# A Helical Minibinder on the Tryptophan Face of CysQ

The feature to notice first on this target is a tryptophan: a broad aromatic side chain on a helix, with an acidic residue on either side of it and a run of small alanines just beyond. The target is the 3'(2'),5'-bisphosphate nucleotidase CysQ from Hyphomicrobiales, and the sequence used here may be one domain of it. The binder is an 81-residue helical minibinder. All structures and binding outcomes below are computed estimates from predicted interfaces; nothing has been measured.

Target sequence: MQVRPQPKTGLTVIASRSHMSDETRDLIAGLPVERLVSAGSSLKFCRLAAGDADLYPRLGRTMEWDTAAGDAVLRAAGGSVETLDGAPLAYGKRNQSHDSDFANPYFIAAGDPKILPRIR

Starting binder sequence: SDPVLRAAIRNVYRVAGGDPELLREMVRRAAEGDDESLGQFFALSEDYRRIERDPAAFRRLARRFRRNADRLVDEVIADAQ

Computed backbone of the complex, before any changes:
Amino acid sequence: MQVRPQPKTGLTVIASRSHMSDETRDLIAGLPVERLVSAGSSLKFCRLAAGDADLYPRLGRTMEWDTAAGDAVLRAAGGSVETLDGAPLAYGKRNQSHDSDFANPYFIAAGDPKILPRIR
Amino acid sequence: SDPVLRAAIRNVYRVAGGDPELLREMVRRAAEGDDESLGQFFALSEDYRRIERDPAAFRRLARRFRRNADRLVDEVIADAQ
Repeated sequence: MQVRPQPKTGLTVIASRSHMSDETRDLIAGLPVERLVSAGSSLKFCRLAAGDADLYPRLGRTMEWDTAAGDAVLRAAGGSVETLDGAPLAYGKRNQSHDSDFANPYFIAAGDPKILPRIR
Repeated sequence: SDPVLRAAIRNVYRVAGGDPELLREMVRRAAEGDDESLGQFFALSEDYRRIERDPAAFRRLARRFRRNADRLVDEVIADAQ
């Protein structure tokens, strides 16, 4: 699989249909979004990796085992998964000051990693 | 199939920094978890669009993953050494 370059006409953004938070809406409000797909698909990382979508913001709780396989697939396809402050997701997190072992911070996954600096 | 699942487990091993205990824990937790955790293991060499449209195919892969996860983790760790 291979991600697609960020499209000139606008981004296809994947978000949860039933749980689109105000924070997620605010995050993407300044982006050139052509299509918003609200889906509960377990294959969101695969959609990015195949070039069928461009962005997957996840402003909700996940554990490392919820993301590790998808993150690995997306990285291998040329994409990236970053925390809101621009770090890659880390694995093996223990003794965290504000969350349980293996809990992820919020993240944004992108097909073309060049999209990520535009959000921050 | 086993090659798809083995490749996915190998990819998790890479993001786990080559730590076999961390790999085993992440794979075990995914196998115990919901479908969101599992779907990500099925993408590498199959058209995910077909799997997304075919719940029976997804359930077959999920059953294979859950039955074989410990063995496949053992094999991936052994192959890396």

The tryptophan is W65, between E64 and D66. The target's A68, A69, A72 and V73 continue the surface, Y91 and G92 border it on one side, and S42, L43 and C46 on the other. In the starting design, helix 1 of the binder lays V12 and V15 on the alanines. Helix 2 brings L22 and M26 to Y91, and R29 to W65. Helix 3 places S37, Q40, F41 and A43 between D66 and C46, and helix 4 sets Y48, R49 and E52 near L43, R47 and D52. This design is the first reference.

## Around W65, D66 and Y91

The first mutant combines M26R in helix 2 with S37V in helix 3. Relative to the reference, M26R/S37V is predicted to bind much worse, so the starting design stays. In the reference, the binder's M26 lies against the target's A68 and Y91, while S37 hydrogen-bonds to D66. The mutant's modelled pose is too uncertain to read new contacts from. A plausible reason is that valine cannot replace the serine's side-chain hydrogen bond, but the pair doesn't show which swap matters more.

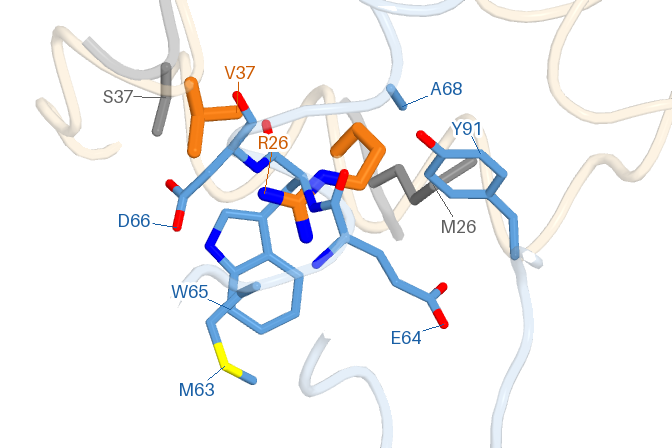
Close-up of M26R/S37V laid onto the earlier design's pose, with old side chains gray, new ones orange, and the target's W65, D66, A68 and Y91 among the residues in blue. These views use one predicted model apiece and draw its polar contacts as dashes; the text follows the consensus of the predictions, so the two can differ.

The next mutant pairs L22M in helix 2 with F41I in helix 3. Its binding outlook is strongly negative by prediction, and the reference is unchanged. The binder's L22 normally rests on the target's Y91 and G92, and F41 covers A69. Again the model offers no dependable pose, so the fate of those contacts is unknown. F41I removes an aromatic ring, which may cost contact area, though L22M could be equally responsible.

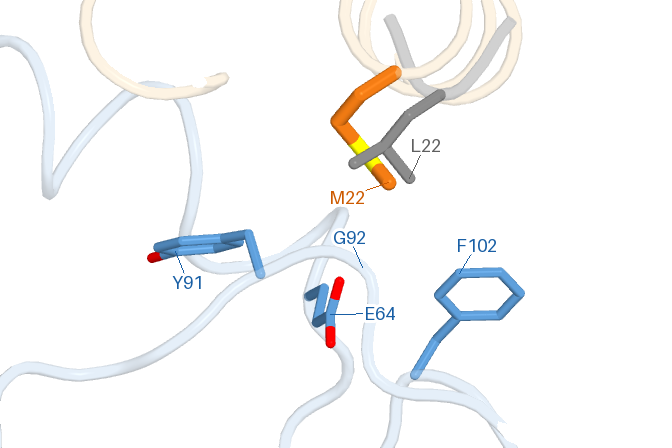
Close-up of L22M near the target's E64, Y91, G92 and F102.

S37N/G39T makes two changes in helix 3. In this mutant the binder's hold on the target is predicted to be much weaker, and the reference stays. The binder's S37 loses its hydrogen bond to D66; N37 only grazes W65 and D66. At position 39, light contact with S42, L43 and C46 shrinks to a touch on L43. V12, V15 and Q40 each lose a contact as well, while L44 gains one with A72. Both new side chains are larger than the ones they replace, so crowding is a reasonable inference, with no way to divide the blame.

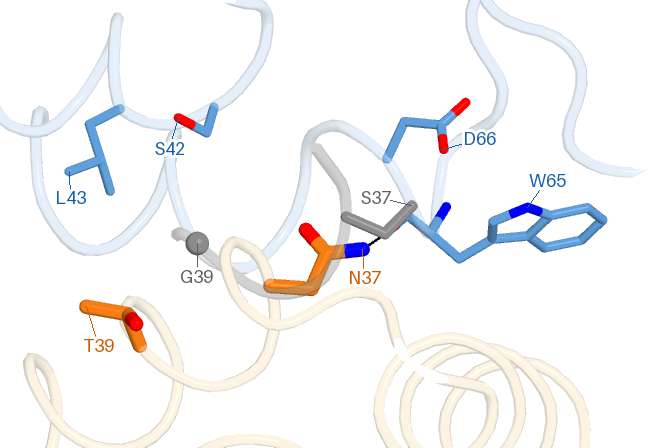
Close-up of S37N/G39T beside the target's S42, L43, W65 and D66.

## From A69 to C46, and back to W65

Q40A in helix 3 is joined with Y48F in helix 4. Relative to the reference, Q40A/Y48F is predicted to bind better, and it becomes the new reference. The binder's Q40 touches the target's F45, A69 and G70; A40 keeps only A69. F48 still covers C46, R47 and A50 but gives up L43 and the tyrosine's hydrogen bond to D52. Elsewhere, the backbone of G39 now hydrogen-bonds to S42, and D34 no longer sits close to the like-charged D66. The likely lesson is that less polar side chains suit this mostly nonpolar patch, although the two swaps are not separated.

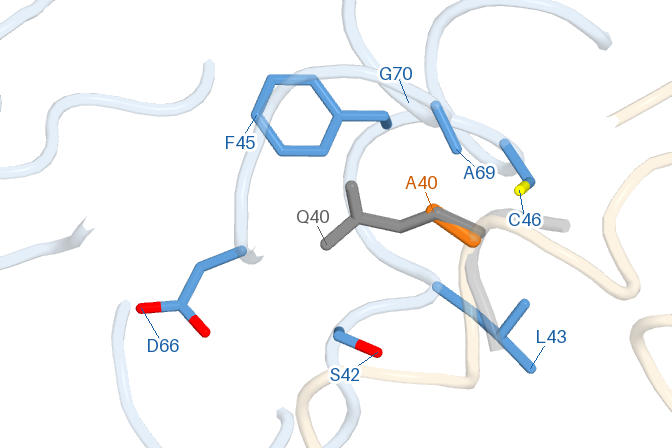
Close-up of Q40A near the target's S42, F45, A69 and G70.

A30S in helix 2 comes with G39R in helix 3. The binding outlook for A30S/G39R is negative by prediction, so the reference holds. The binder's residue 30 makes only slight contact with W65 either way. The clearer change is at position 39, where the backbone hydrogen bond to the target's S42 disappears and R39 merely brushes that serine. L44 gains contact with V73. A long arginine in place of glycine probably disturbs the close approach here, but A30S is in the same mutant.

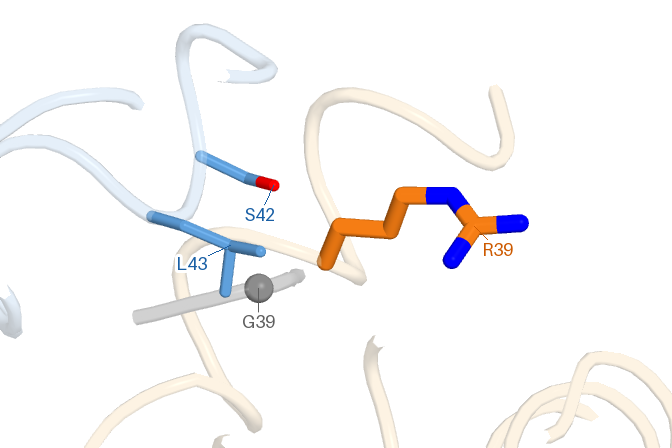
Close-up of G39R beside the target's S42 and L43.

R29T in helix 2 is tested with F41L in helix 3. In this mutant the binder's hold on the target is predicted to be much weaker, and the reference remains. The binder also adopts a different pose, so its contacts are not a simple before-and-after. The reference's R29 lies on W65; T29 instead meets M1, A76 and A77, with its side chain hydrogen-bonded to the backbone of M1. L41 reaches A69 and A72, where F41 covered A69 alone. Threonine is shorter than arginine and uncharged, which may explain the loss of W65, but F41L could contribute to the shift.

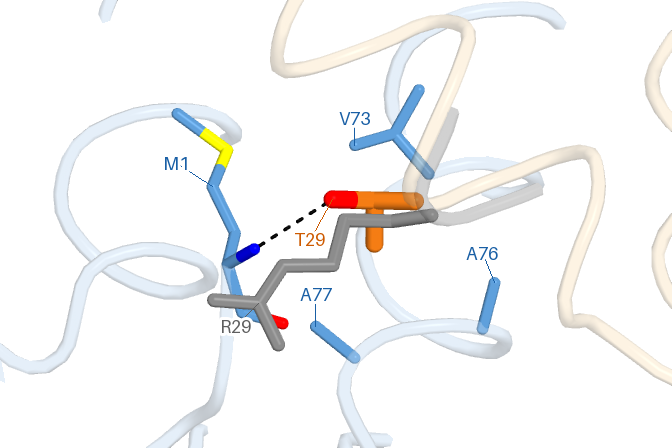
Close-up of R29T, with the old binder laid onto the new pose, near the target's M1, V73, A76 and A77.

## W65 and the L43–R47 stretch

M26L in helix 2 is combined with D79E in helix 5. Relative to the reference, M26L/D79E is predicted to bind better, and it is carried forward. In the reference, the binder's M26 rests on the target's Y91; L26 moves over to E64 and W65. V15 also regains contact with R75. Residue 79 has no steady contact with the target before or after. The contacts therefore point toward position 26, where a nonpolar leucine suits the tryptophan, but without a single-swap variant that remains an inference.

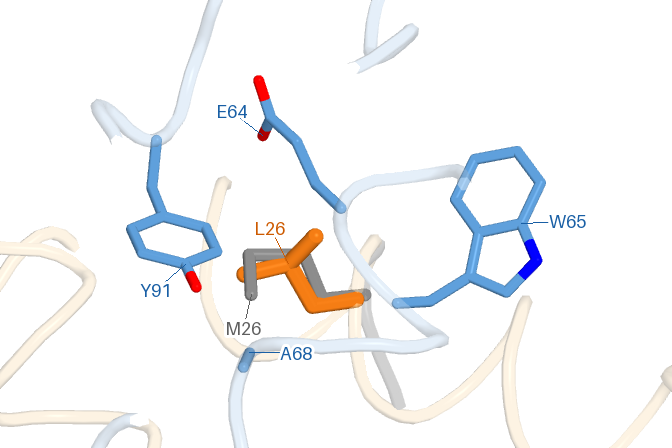
Close-up of M26L near the target's E64, W65, A68 and Y91.

F41A in helix 3 is paired with E52K in helix 4. The outlook for F41A/E52K is negative by prediction, and the reference stays. The binder's F41 sits on A69, while A41 hardly reaches it. E52 touches L43 and forms a salt bridge with the target's R47; K52 has no steady contact. L26 gains F102, but V15 loses R75 and E36 loses its contacts with S41 and S42. Lysine and R47 are both positive, so the charge reversal is a likely handicap, alongside the loss of the phenylalanine's bulk.

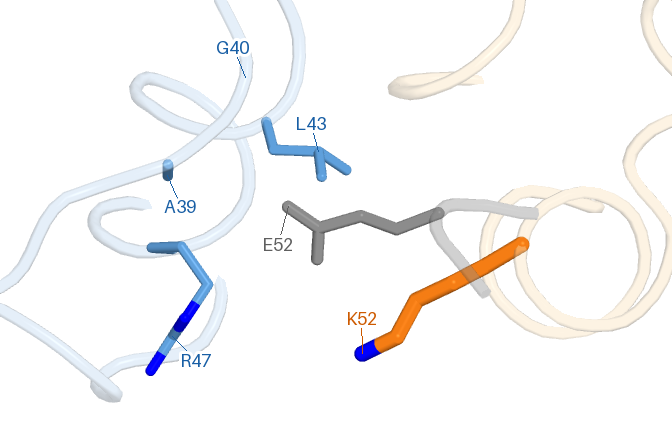
Close-up of E52K near the target's L43 and R47.

A30S returns, this time with E52Q in helix 4. In the A30S/E52Q mutant the binder's hold on the target is predicted to be stronger, making it the new reference. The side chain of S30 now hydrogen-bonds to the backbone of the target's W65, which A30 could not do. Q52 drops the salt bridge to R47 but stays against L43. V15 and E25 lose contacts with A68 and F102, and the backbone bond between E36 and S42 goes too. The added hydrogen bond is a plausible source of the gain, but A30S did not form it alongside G39R, so its benefit seems to depend on context.

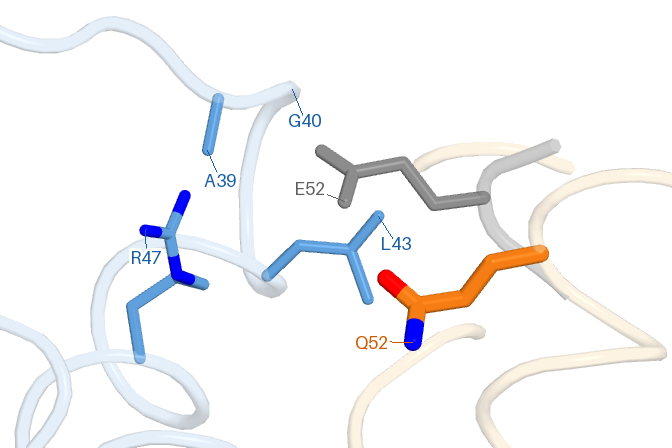
Close-up of E52Q near the target's L43 and R47.

## M1, V73 and the S41–S42 edge

E36S and A43Y both fall in helix 3. Relative to the reference, E36S/A43Y is predicted to bind worse and is not kept. The binder's E36 has only light contact with the target's S41 and S42, while S36 forms a backbone hydrogen bond to S41. A43 sits against M1 and V73; Y43 keeps M1 but trades V73 for C46. Around it, F48 loses M1 and C46, and Q52 loses L43. The much larger tyrosine may be displacing its neighbors, though E36S is not ruled out as a cause.

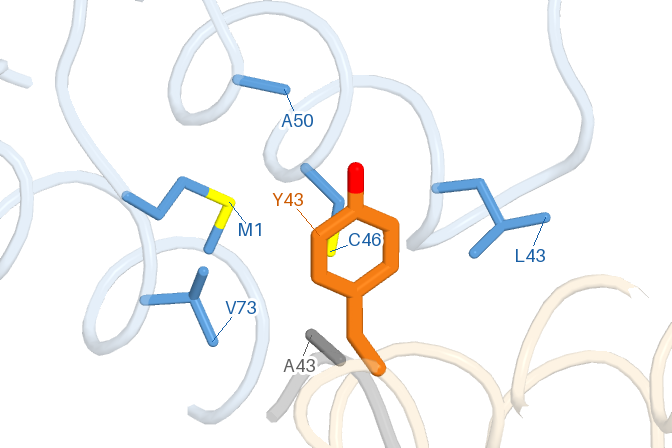
Close-up of A43Y near the target's M1, L43, C46 and V73.

S30P in helix 2 is combined with E36I in helix 3. The binding outlook for S30P/E36I is strongly negative by prediction, so the reference is unchanged. P30 cannot repeat the serine's side-chain hydrogen bond to the backbone of W65 and has only slight contact there. I36 stays near S42 without engaging it firmly. L26 gains A68 and Y91, but A40 loses its backbone bond to S42 and Q52 loses L43. Proline is a poor fit inside a helix, which is a likely problem at position 30; the share due to E36I is unknown.

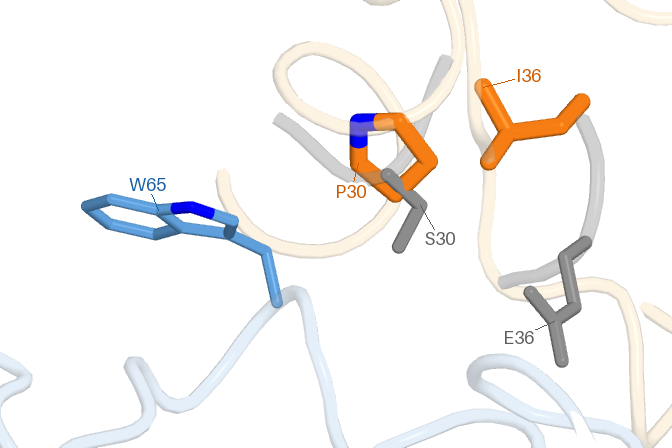
Close-up of S30P/E36I, with the old binder laid onto the new pose, near the target's W65.

F48R and Q52Y both change helix 4. In this mutant the binder's hold on the target is predicted to be about the same, so the swaps are not carried forward. The binder's F48 covers the target's M1, L43 and C46; R48 keeps only M1. Y52 stays on L43, as Q52 does. The tyrosine's added aromatic surface may offset what the arginine gives up, but the contacts alone can't confirm such a balance.

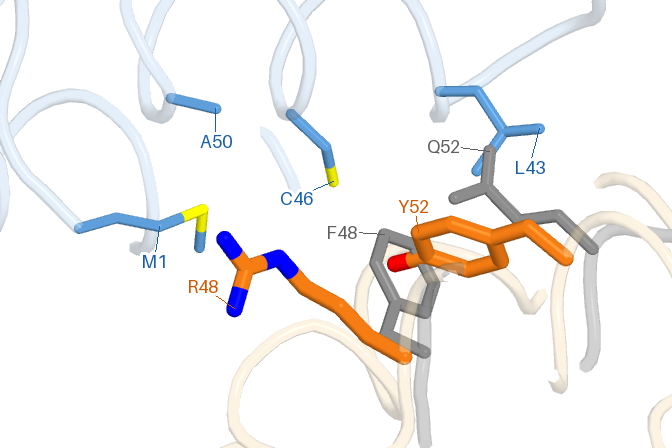
Close-up of F48R/Q52Y near the target's M1, L43, C46 and A50.

## Y91, G92 and the A72 helix

L22H and E25D sit close together in helix 2. Relative to the reference, L22H/E25D is predicted to bind worse, and the reference stays. The contacts look richer, not poorer: H22 still lies on the target's Y91 and G92, and its side chain adds hydrogen bonds to E64 and to the backbone of G92. Residue 25 touches F102 only lightly in either form, and L26 gains A68. These contacts don't explain the decline. One possibility is that polar histidine pays more than leucine to leave water.

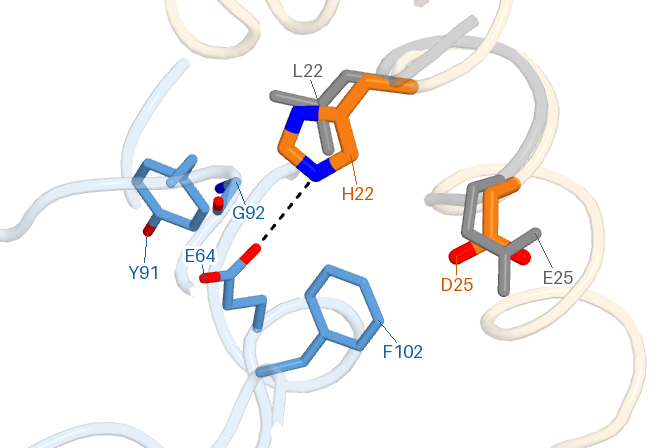
Close-up of L22H/E25D near the target's E64, Y91, G92 and F102.

V15F in helix 1 is tested with G39K in helix 3. The outlook for V15F/G39K is strongly negative by prediction, and the reference holds. The binder's V15 fits against the target's A72, R75 and Y91; F15 keeps the first two but exchanges Y91 for D71. K39 makes fuller contact with L43 than glycine does, and A43 gains C46, yet the backbone bond from A40 to S42 is lost. Both replacements are much bulkier than the originals, so poor fit is a fair inference at either position.

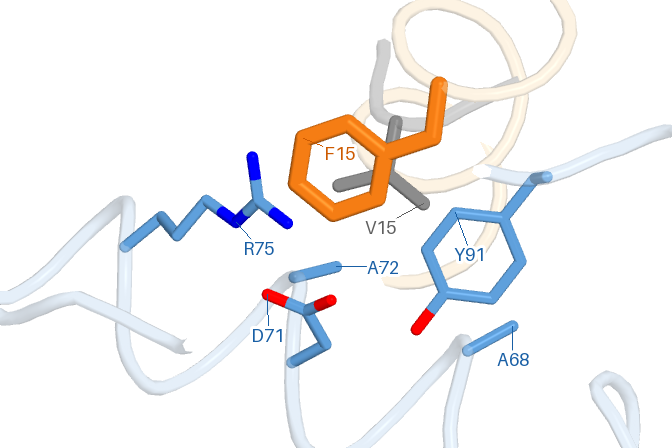
Close-up of V15F near the target's A68, D71, A72, R75 and Y91.

## W65 together with M1 and V73

R29H in helix 2 is joined with A43L in helix 3. In this mutant the binder's hold on the target is predicted to be much weaker, and the reference remains. H29 still lies on the target's W65. L43 leaves M1 and V73 for C46, and A40 loses its backbone bond to S42. There are gains too: R14 bonds to the backbone of A72, V15 meets A68, and E25 forms a salt bridge with R94. Those additions evidently don't rescue the prediction. The longer leucine may fit poorly where alanine sat.

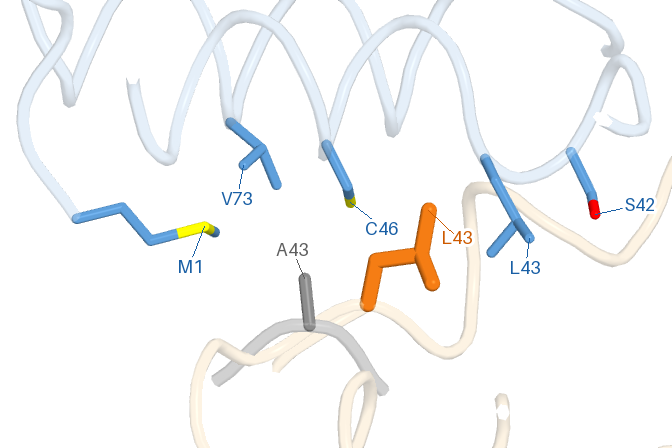
Close-up of A43L near the target's M1, S42, L43, C46 and V73.

The next mutant keeps R29H but uses A43G. Relative to the reference, R29H/A43G is predicted to bind worse, though the drop is smaller than with leucine at 43. H29 again rests on W65, while G43 has only faint contact with the target's M1 and C46. V15 gains A68, and E25 gains both R94 and F102. With R29H common to both mutants, the comparison suggests that leucine is less welcome than glycine at position 43. Glycine has no side chain to replace alanine's small nonpolar contact, a likely part of the remaining deficit. The reference is unchanged.

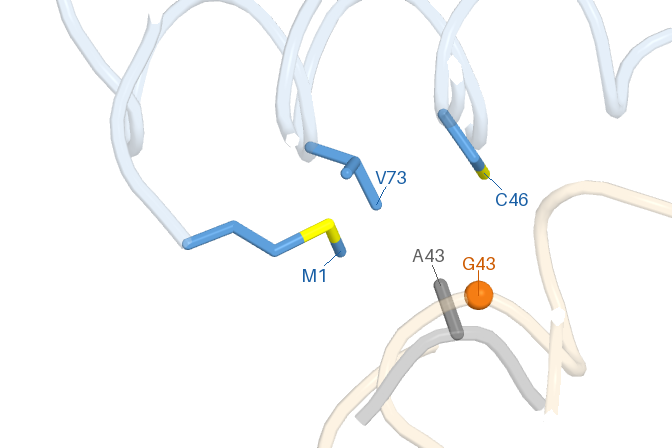
Close-up of A43G near the target's M1, C46 and V73.

## The S42 edge and A69

G39R comes back, now with Q52M in helix 4. The binding outlook for G39R/Q52M is negative by prediction, so the reference stays. M52 holds the same L43 contact as Q52. R39 grazes the target's S42 and loses L43, while the backbone bonds from S37 and A40 to S42 vanish, along with A40's contact on A69. V15, E25 and L44 pick up A68, F102 and V73. The bulk of arginine beside S42 is the likelier problem, since the contact at position 52 survives, but Q52M is not cleared.

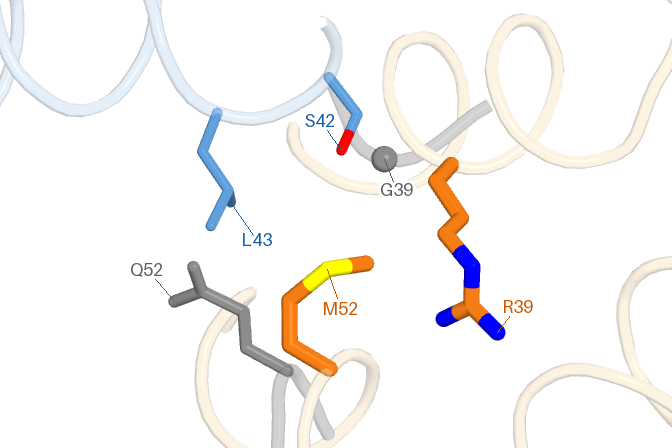
Close-up of G39R/Q52M near the target's S42 and L43.

L38D and G39D put two acidic residues side by side in helix 3. In this mutant the binder's hold on the target is predicted to be much weaker, and the reference remains. The binder's L38 only grazes S42, and D38 has no steady contact at all. D39 lightly meets S41 and L43. The wider losses are S30's bond to the W65 backbone, S37's backbone bond to S42, and A40's contact with A69; V15 and E25 gain A68 and F102. Two added negative charges that find no positive partner are a plausible burden.

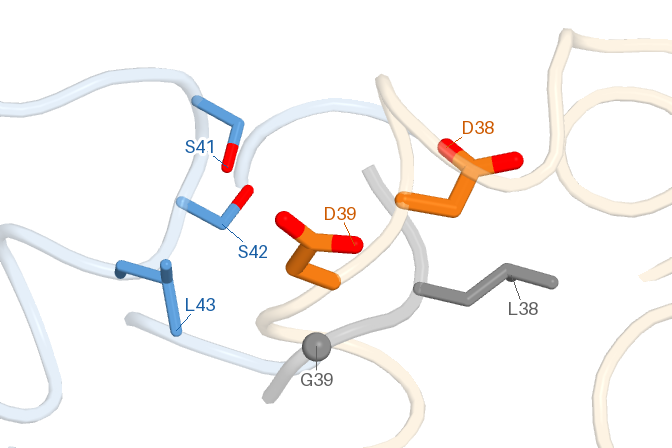
Close-up of L38D/G39D near the target's S41, S42 and L43.

R29H appears once more, with F41L in helix 3. Relative to the reference, R29H/F41L is predicted to bind much worse and is not adopted. H29 stays on the target's W65, and L41 stays on A69, so neither direct contact disappears. V15 gains A68, and E25 gains R94 and F102, but S37 and A40 lose their backbone bonds to S42. Leucine lacks the aromatic ring of F41 and histidine is shorter than arginine; either could weaken the fit without erasing the contact.

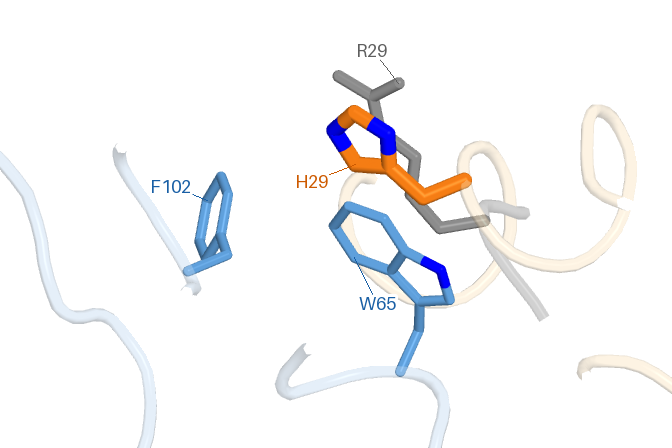
Close-up of R29H near the target's W65 and F102.

## The final sequence

The best design overall is the A30S/E52Q mutant, which also carries Q40A/Y48F and M26L/D79E from earlier. It is predicted to bind far better than the starting design, and its modelled interface is confident. Whether it binds in reality is unknown.

Final binder sequence: SDPVLRAAIRNVYRVAGGDPELLRELVRRSAEGDDESLGAFFALSEDFRRIQRDPAAFRRLARRFRRNADRLVDEVIAEAQ

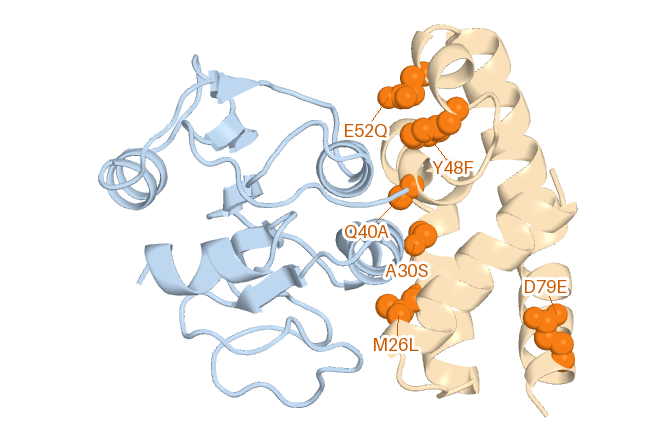
The whole final complex, with the target pale blue, the binder pale orange, and the side chains that differ from the start shown as orange spheres.

## What this target wants from a binder

Around the target's W65, the predictions favor leucine at binder position 26, arginine at 29 and serine at 30. Arginine at 26 appears only in a poorly ranked pair, and every mutant with threonine or histidine at 29 falls, though always with a partner swap. Serine at 30 can bond to the W65 backbone, but only one of its two pairings is predicted to gain. Proline there is best avoided.

Over the alanines and Y91, small or medium nonpolar side chains look best: V12 and V15 from helix 1, L22 from helix 2, and A40 from helix 3. Phenylalanine at 15, and methionine or histidine at 22, all sit in losing pairs. F41 deserves to stay aromatic, since isoleucine, leucine and alanine each accompany a decline, but none was tested alone.

Along S42, the predictions favor a close approach. Keep glycine at 39: threonine, arginine, lysine and aspartate all come with losses. Keep serine at 37, whose backbone reaches S42 in the final design. Alanine at 43 suits the space by M1 and V73 better than tyrosine, leucine or glycine do in the pairs tried.

By L43 and C46, helix 4 is more forgiving. Phenylalanine at 48 and glutamine at 52 are in the final design, while arginine with tyrosine at those positions is predicted to do about as well. Lysine at 52, facing R47, is the choice to avoid. More broadly, extra contacts are not a reliable guide here, because several mutants gain hydrogen bonds or salt bridges and still rank lower by prediction. Because the swaps came in pairs, testing them singly is the most useful next check.